Engineer: The target is UPF0122 protein DEO89_03575 from Eubacteriales: MDEIVRLSYLYDFYGPLLKEKQRQIFENYVLDDYSLSEIAGEYGMTRQGVHDIVKRSSEKLEEYESKLKLYRRFQGARERLEKVEELVRGEDLQNAEKIRSLTHEVYEML

The starting nanobody, numbered sequentially along its chain, is: QVQLQESGGGLVQPGGSLRLSCAASGTLLMFNIVGWYRQAPGKERELVASITPLGRTHYAESVEGRFTISRDNVKNTLYLQMNSLKPEDTAMYYCRDPSSGSWGQGTQVTVSS

Co-folded model of the target and the binder:
């Protein structure tokens, strides 16, 4: 998985825990696809200063995930539900027990 | 594998409205950060709106207050409600799932008198 894509998911879960300026700069970088130079110009900062904020914000998001694991649990649920979608796609709906088992596993992960 | 199909584009007068749809298969949109991008002739694709698994939305400044992104998890479909359309909104509109790298075919929106 692309590092920016991973950080976008971590930001979805933990972004509110970042300070407001860190959030705004981080959103520009990971969601708006702005370059470090573009962000620096917008905020009246050096490119290195923006890079340092992005780096520290990324490290903080990874620290939250290492302790809380919300994204890892989310990925587990996603994988099970994607299998359920495969089993119900098309004309074959005779996998009821497998479907119930996967949905129960998702419930237990939450 | 992941397939995205846009629809709902068309010709509309300034001030009008359109609703774009993006039907997805091979992935569940509710678990992905997904969005709408647009590309006007001679320009690069730009983000218009995005929505996250937790339902957080983000909009380009040029469309904020006029466009609304939403997702129907049962239909596995992404929407873009576009109100108060301007000629500057004329572009090919794409839905995208960055985690899979997938793009749709695009749907043309043309705003002119």
């Amino acid at each position: 998985m692309d590092e920016i894509v991973r950080l976008s998911y971590l930001y979805d879960f933990y972004g509110p825990l970042l300070k407001e300026k860190q959030r705004q700069i981080f959103e520009n970088y990971v969601l708006d696809d702005y370059s470090l130079s573009e962000i620096a110009g917008e905020y009246g900062m050096t490119r290195q200063g923006v890079h340092d904020i992005v780096k520290r914000s990324s490290e903080k998001l990874e620290e939250y995930e290492s302790k809380l694991k919300l994204y890892r649990r989310f990925q587990g649920a996603r994988e099970r539900l994607e299998k359920v979608e495969e089993l119900v796609r098309g004309e074959d709906l005779q996998n009821a027990e497998k479907i119930r088992s996967l949905t129960h596993e998702v419930y237990e992960m939450l | 594998q992941v397939q995205l199909q846009e629809s709902g584009g068309g010709l509309v007068q300034p001030g009008g409205s359109l609703r774009l749809s993006c039907a997805a298969s091979g992935t569940l949109l509710m678990f992905n950060i997904v969005g709408w991008y647009r590309q006007a002739p001679g320009k690069e694709r730009e983000l218009v709106a995005s929505i996250t698994p937790l339902g957080r939305t983000h909009y380009a400044e040029s469309v904020e207050g006029r466009f609304t992104i939403s997702r129907d998890n049962v239909k596995n479909t992404l929407y873009l409600q576009m109100n108060s359309l301007k000629p500057e909104d004329t572009a090919m509109y794409y839905c995208r799932d960055p985690s899979s790298g997938s793009w749709g075919q695009g749907t043309q929106v043309t705003v002119s008198s």

Analyst: All structures and binding outcomes here are computed, and would need experiments to confirm them.

Engineer: The first step is L28F+F31L, in CDR1. Is that a stronger or weaker binder than the start?

Analyst: Neither; predicted binding is about equal, so the start remains the parent. Binder Phe28 keeps the leucine's packing against target Leu81 and Glu85 but loses Glu82. Binder Leu31, like the phenylalanine before it, meets target Phe74, Arg78 and Leu81, and it adds a backbone hydrogen bond to Arg78. The larger and smaller side chains may offset each other.

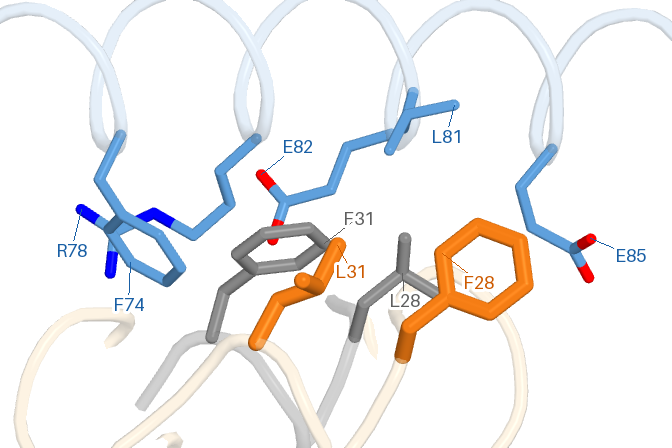
L28F+F31L near target Phe74, Arg78, Leu81 and Glu85, with old side chains gray, new ones orange and target residues blue. In every panel, a dashed line is a polar contact in that particular model; the text goes by what most predictions agree on, which may be fewer bonds.

Engineer: Should I prioritize S99I, in CDR3?

Analyst: There is no particular reason to; predicted binding hardly changes. Isoleucine rests against target Tyr9 as serine does. Elsewhere, binder Arg56 gains packing with target Asp12, while binder Leu28 leaves target Leu81 and binder Asn32 loses its hydrogen bond to Tyr9.

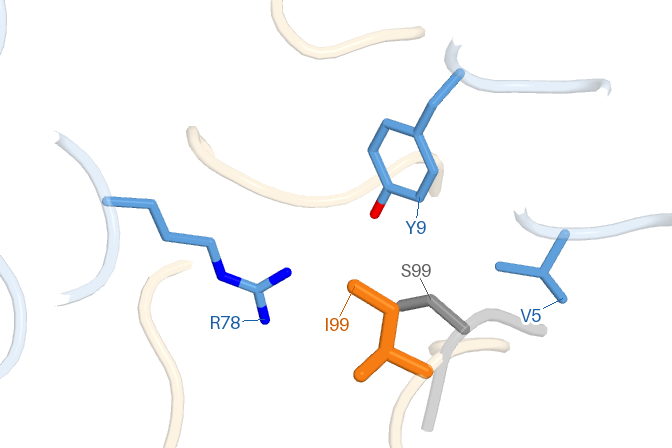
S99I with target Val5, Tyr9 and Arg78.

Engineer: Does T27A+L54M, spanning CDR1 and CDR2, improve binding?

Analyst: No, it is predicted to be neither better nor worse. Binder position 27 only grazes target Glu82 either way. Met54 keeps the leucine's packing and backbone hydrogen bond with target Asp12 but loses Phe13. New hydrogen bonds from binder Leu28 and Asn32 to target Glu82 bring no net gain.

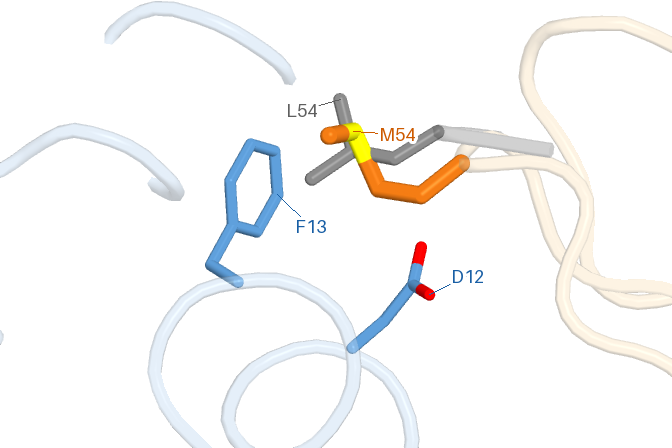
L54M with target Asp12 and Phe13.

Engineer: Characterise the effect of R56V, in CDR2.

Analyst: Unfavourable: predicted binding suffers. Arginine forms a salt bridge with target Asp12, hydrogen-bonds to its backbone and lies against Pro16. Valine's short, uncharged side chain cannot make those polar bonds, which may explain the drop, but the variant cannot be placed reliably on the target.

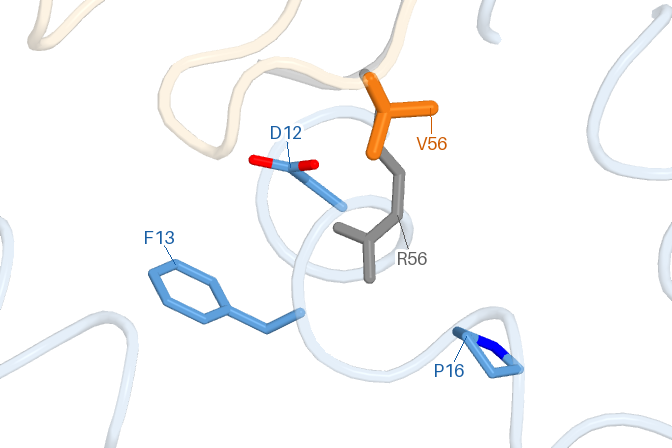
R56V with target Asp12, Phe13 and Pro16.

Engineer: Frankly, is F31R bad news for binding?

Analyst: Yes, predicted binding falls sharply. Binder Phe31 sits among target Phe74, Arg78 and Leu81. The variant's contacts are too uncertain to describe, but a positive charge probably suits neither that largely nonpolar patch nor the like charge of Arg78.

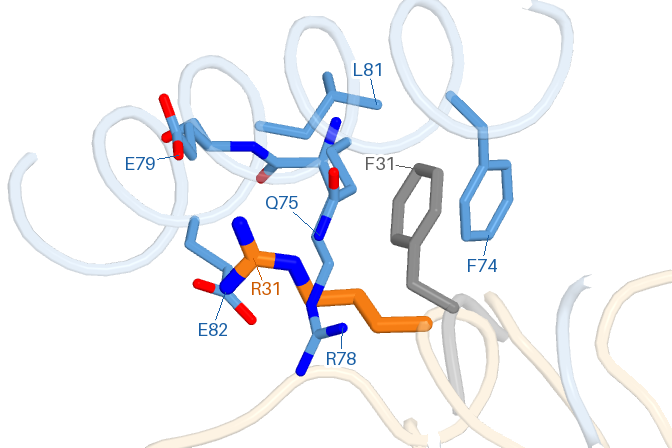
F31R laid onto the parent's pose, with target Phe74, Arg78, Leu81 and Glu82.

Engineer: Rank S50P, in CDR2, against the parent.

Analyst: The variant is predicted to be stronger and becomes the parent. Serine has no consistent target contact, and proline only brushes target Leu31. Elsewhere, binder Thr52 gains packing with target Leu31, and framework Leu47 with target Asp33. Binder Leu28 gains a backbone hydrogen bond to target Glu82, while binder Asn32 loses its bond to target Tyr9. Proline restricts the backbone, so it may help by positioning its neighbours.

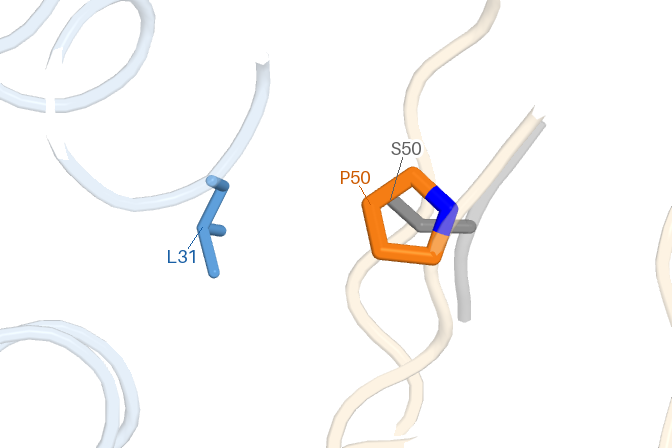
S50P with target Leu31.

Engineer: Is I33L+V34L, in CDR1, stronger or weaker than this parent?

Analyst: Stronger, by prediction, and both edits carry forward. Binder Leu33 keeps the isoleucine's contacts with target Ser8 and Tyr9 and also reaches Val5. Its backbone hydrogen bond to Tyr9 goes, but the backbone of binder Phe31 now bonds to target Tyr9 and Arg78. Position 34 has no lasting target contact either way. Leucine's shape may fit this helix better, though neither edit is tested alone.

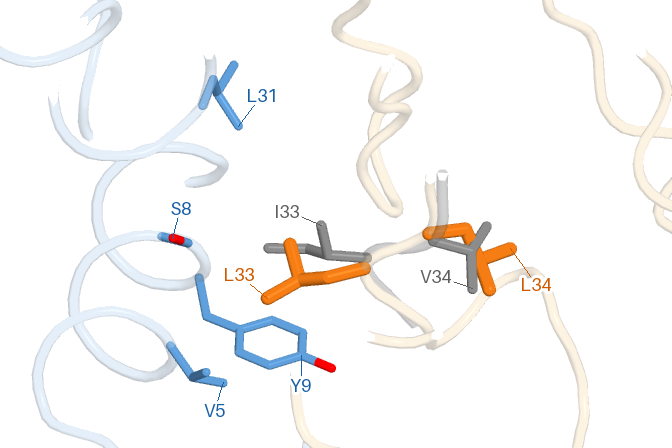
I33L+V34L with target Val5, Ser8, Tyr9 and Leu31.

Engineer: Should L33P be a priority to make?

Analyst: No, predicted binding falls. Proline retains target Tyr9 but gives up Val5 and Ser8, and binder residues 27, 28 and 31 lose hydrogen bonds to target Arg78 or Glu82. Its compact ring probably covers too little surface and may reshape CDR1.

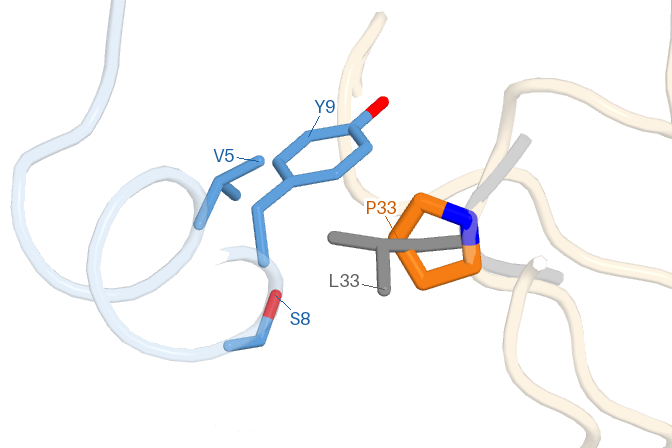
L33P with target Val5, Ser8 and Tyr9.

Engineer: Is F31L on its own an improvement?

Analyst: No, it is a large predicted regression. Leucine keeps target Phe74 and Arg78 and picks up Tyr107, but loses Ala77, Leu81 and the backbone hydrogen bonds to Tyr9 and Arg78. Binder Leu28 also leaves target Leu81. The broad aromatic ring seems to fill this site better. The earlier tolerance of leucine could reflect either the accompanying L28F or the different parent.

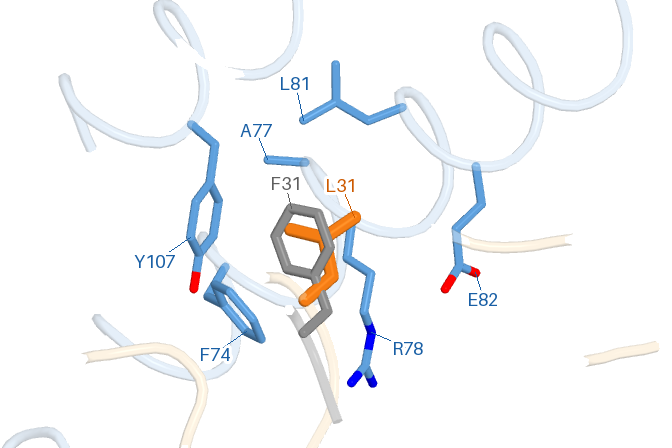
F31L with target Phe74, Ala77, Arg78, Leu81 and Tyr107.

Engineer: How would you characterise L33V+S99L?

Analyst: Strongly unfavourable in the prediction. The shorter Val33 loses target Val5, although it regains a backbone hydrogen bond to Tyr9. Binder Leu99 settles against target Met1 and Val5, where serine only skims Val5. Meanwhile, binder Phe31 loses both backbone bonds and its contact with target Ala77. Either edit, or both, could be responsible.

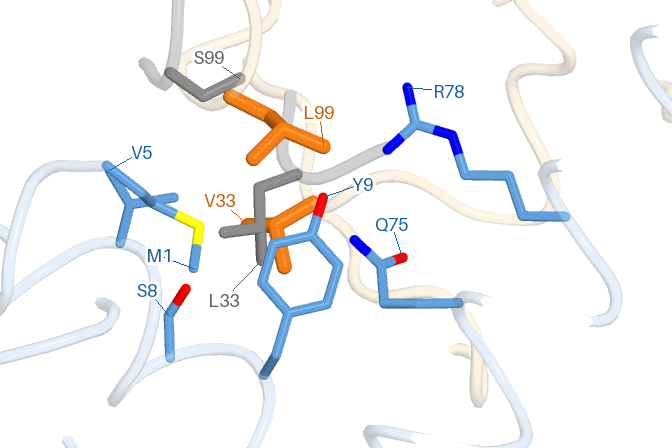
L33V+S99L with target Met1, Val5, Ser8 and Tyr9.

Engineer: Is P98K, in CDR3, bad news?

Analyst: No, good news: predicted binding rises, and this becomes the parent. Proline scarcely reaches target Val5, whereas lysine forms a salt bridge with target Asp33 and hydrogen-bonds to the backbone of Val30. Framework Tyr37 also bonds to that aspartate. The long, positive side chain suits this acidic spot, apparently outweighing lost CDR1 hydrogen bonds to target Arg78 and Glu82.

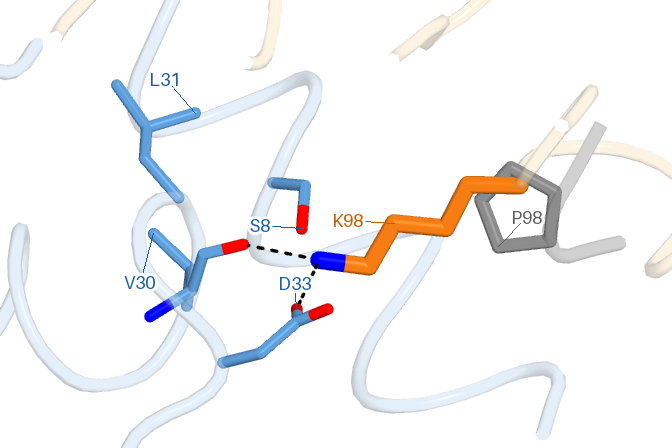
P98K with target Ser8, Val30, Leu31 and Asp33.

Engineer: Which binds more strongly, R56N or the parent?

Analyst: Neither; they are predicted to be about equivalent, so the parent stays. Asparagine hydrogen-bonds to target Asp12 but lacks arginine's salt bridge and its packing with Tyr11, Asp12 and Pro16. Binder His58 also loses target Glu27. The salt bridge seems dispensable in this parent.

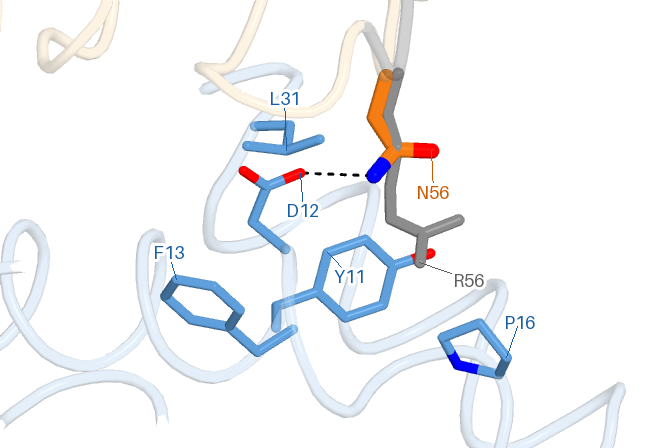
R56N with target Tyr11, Asp12 and Pro16.

Engineer: Does stronger or weaker better describe F31M+R56S?

Analyst: Weaker, as modelled. Binder Met31 keeps phenylalanine's target partners, while Ser56 trades arginine's network for glancing contacts with target Asp12 and Leu31. Flexible methionine may fit less snugly than a ring, or serine may offer too little; this step cannot separate the two.

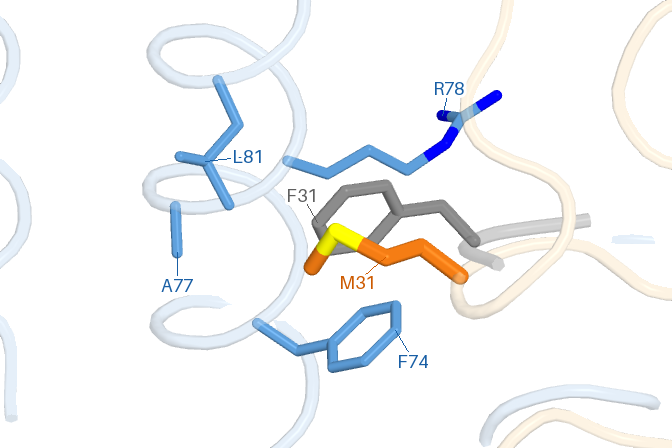
F31M with target Phe74, Ala77, Arg78 and Leu81.

Engineer: Should I prioritize P53N, in CDR2?

Analyst: No, binding is expected to fall. Proline nestles against target Tyr9 and Phe74. Asparagine keeps Phe74 and adds a backbone hydrogen bond to target Asp12, but loses Tyr9. A compact nonpolar ring probably suits these aromatic neighbours better than an amide does.

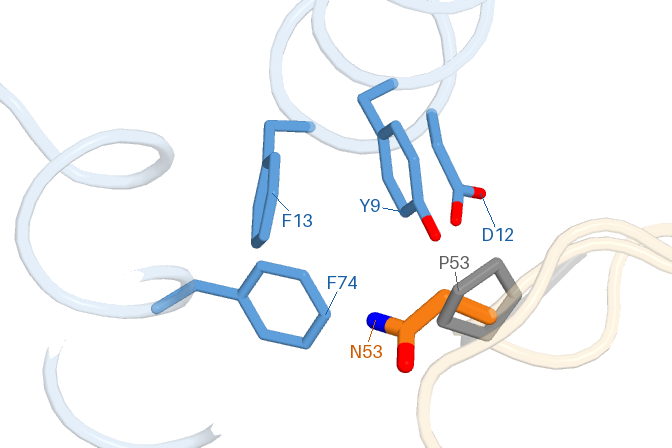
P53N with target Tyr9, Asp12, Phe13 and Phe74.

Engineer: Does L54S improve binding?

Analyst: No, predicted binding stays level. Serine gives up leucine's packing against target Asp12 and Phe13, but keeps the backbone hydrogen bond to Asp12 and adds another through its hydroxyl. The polar gain may balance the lost packing.

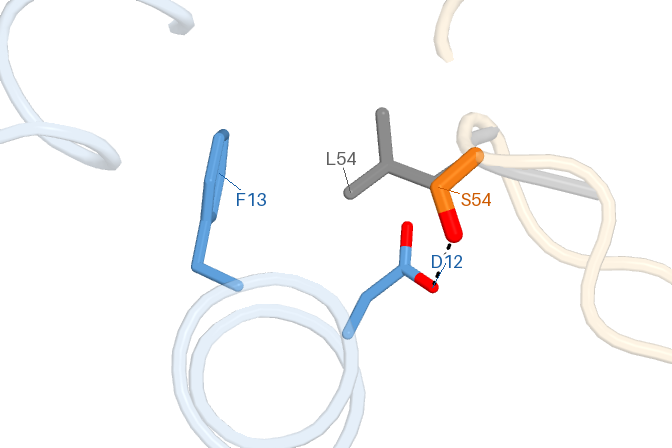
L54S with target Asp12 and Phe13.

Engineer: Characterise the effect of L33Y.

Analyst: Unfavourable: computed binding suffers. Tyrosine lies against target Ser8 and Leu31 and hydrogen-bonds to the Ser8 backbone, but abandons leucine's contacts with Val5 and Tyr9. It seems too bulky to sit where leucine does.

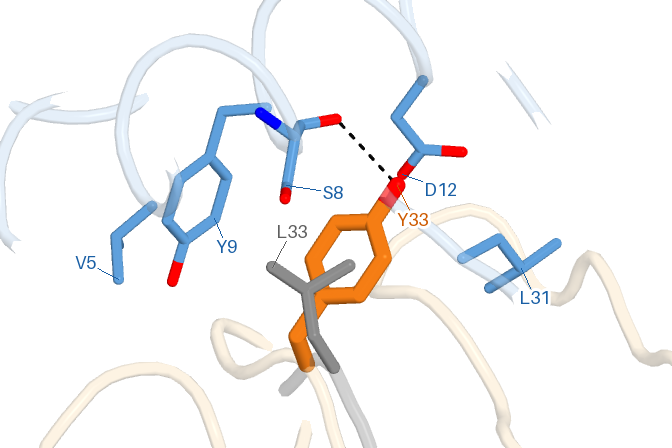
L33Y with target Val5, Ser8, Tyr9 and Leu31.

Engineer: Plainly, does L33Y+P53L hurt binding?

Analyst: Yes, the predicted loss is large. Binder Tyr33 again misses target Val5 and Tyr9, and now lacks the Ser8 hydrogen bond. Binder Leu53 keeps proline's partners, adding target Phe13 and a backbone bond to Asp12. The pair fares worse than L33Y alone, which suggests that those extra contacts cannot replace proline's rigidity.

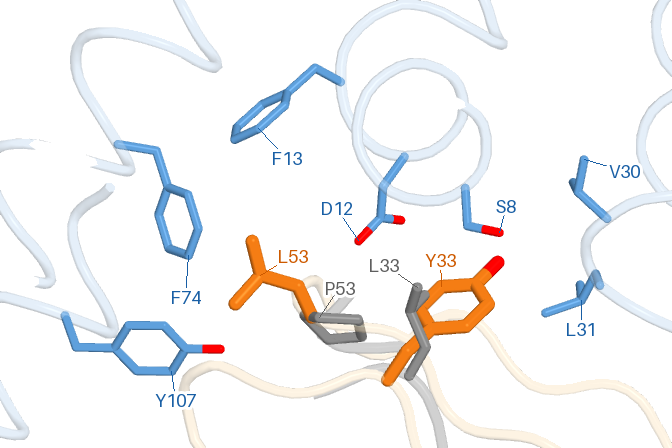
L33Y+P53L with target Ser8, Asp12, Phe13, Leu31 and Phe74.

Engineer: Rank F31H+S99Y against the parent.

Analyst: The parent is predicted to bind more strongly. Binder His31 keeps phenylalanine's contacts and adds a backbone hydrogen bond to target Arg78. Binder Tyr99 replaces serine's hydrogen bond to target Tyr9 with packing against Tyr9 and Arg78. The contacts do not clearly explain the loss; histidine's polarity or tyrosine's bulk could contribute.

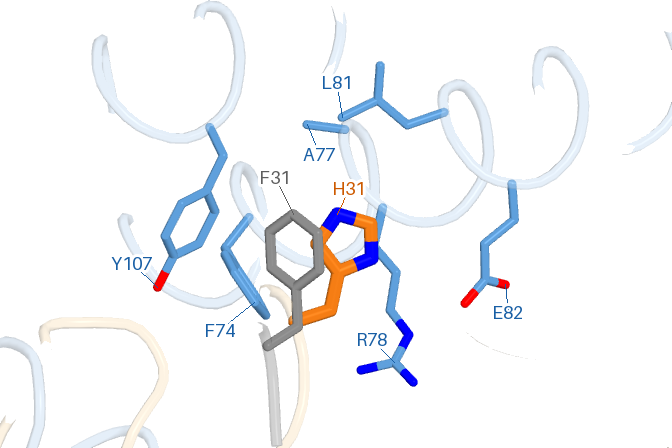
F31H with target Phe74, Ala77, Arg78 and Leu81.

Engineer: Is R56I a stronger binder or a weaker one?

Analyst: Neither; predicted binding is about the same. Isoleucine retains only the packing against target Tyr11, losing Asp12 and Pro16. Since the similar valine hurts the starting design, the edits adopted in between may make the interface less reliant on arginine.

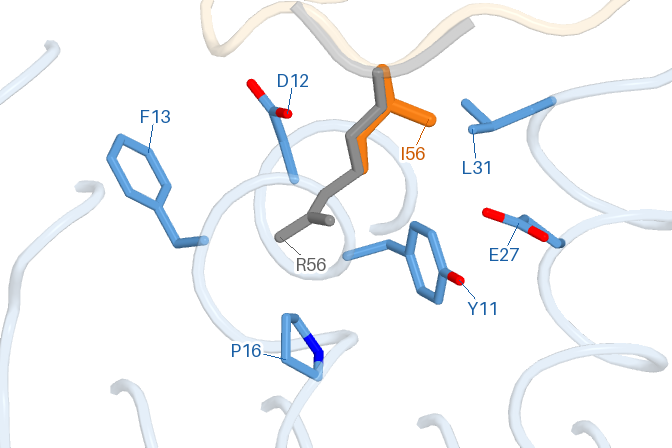
R56I with target Tyr11, Asp12 and Pro16.

Engineer: Which design is best overall?

Analyst: The one carrying I33L+V34L+S50P+P98K, which has a confidently modelled interface and is predicted to bind far better than the start: QVQLQESGGGLVQPGGSLRLSCAASGTLLMFNLLGWYRQAPGKERELVAPITPLGRTHYAESVEGRFTISRDNVKNTLYLQMNSLKPEDTAMYYCRDKSSGSWGQGTQVTVSS

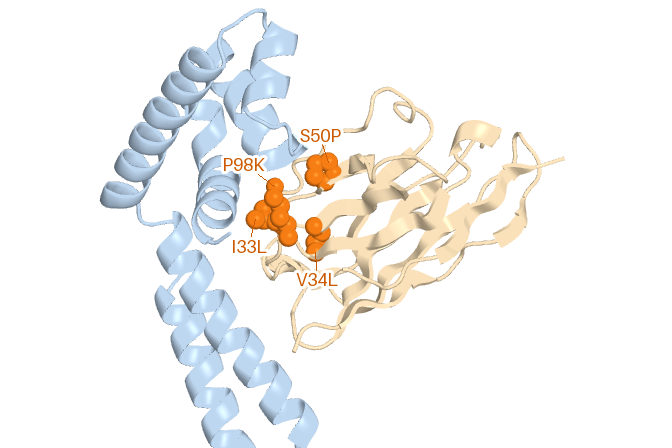
The final complex, with the target pale blue, the binder pale orange and side chains that differ from the start as orange spheres.

Engineer: What does this target want from a binder?

Analyst: The predictions favour closely fitted nonpolar side chains against its helices. Binder Phe31 covers target Phe74, Arg78 and Leu81. Binder Leu33, adopted together with Leu34, spans target Val5, Ser8 and Tyr9, and binder Pro53 meets target Tyr9 and Phe74. They also favour proline at binder position 50, beside target Leu31, and a long, positive side chain at 98 to pair with target Asp33.

Binder positions 54 and 56, around target Asp12, are more forgiving: the final parent tolerates serine at 54, and asparagine or isoleucine at 56. No replacement tried for binder Ser99 shows a benefit. The predictions argue against putting a charge at 31 or giving up its phenyl ring, against shorter or much bulkier residues at 33, and against replacing Pro53, even when the substitute adds contacts.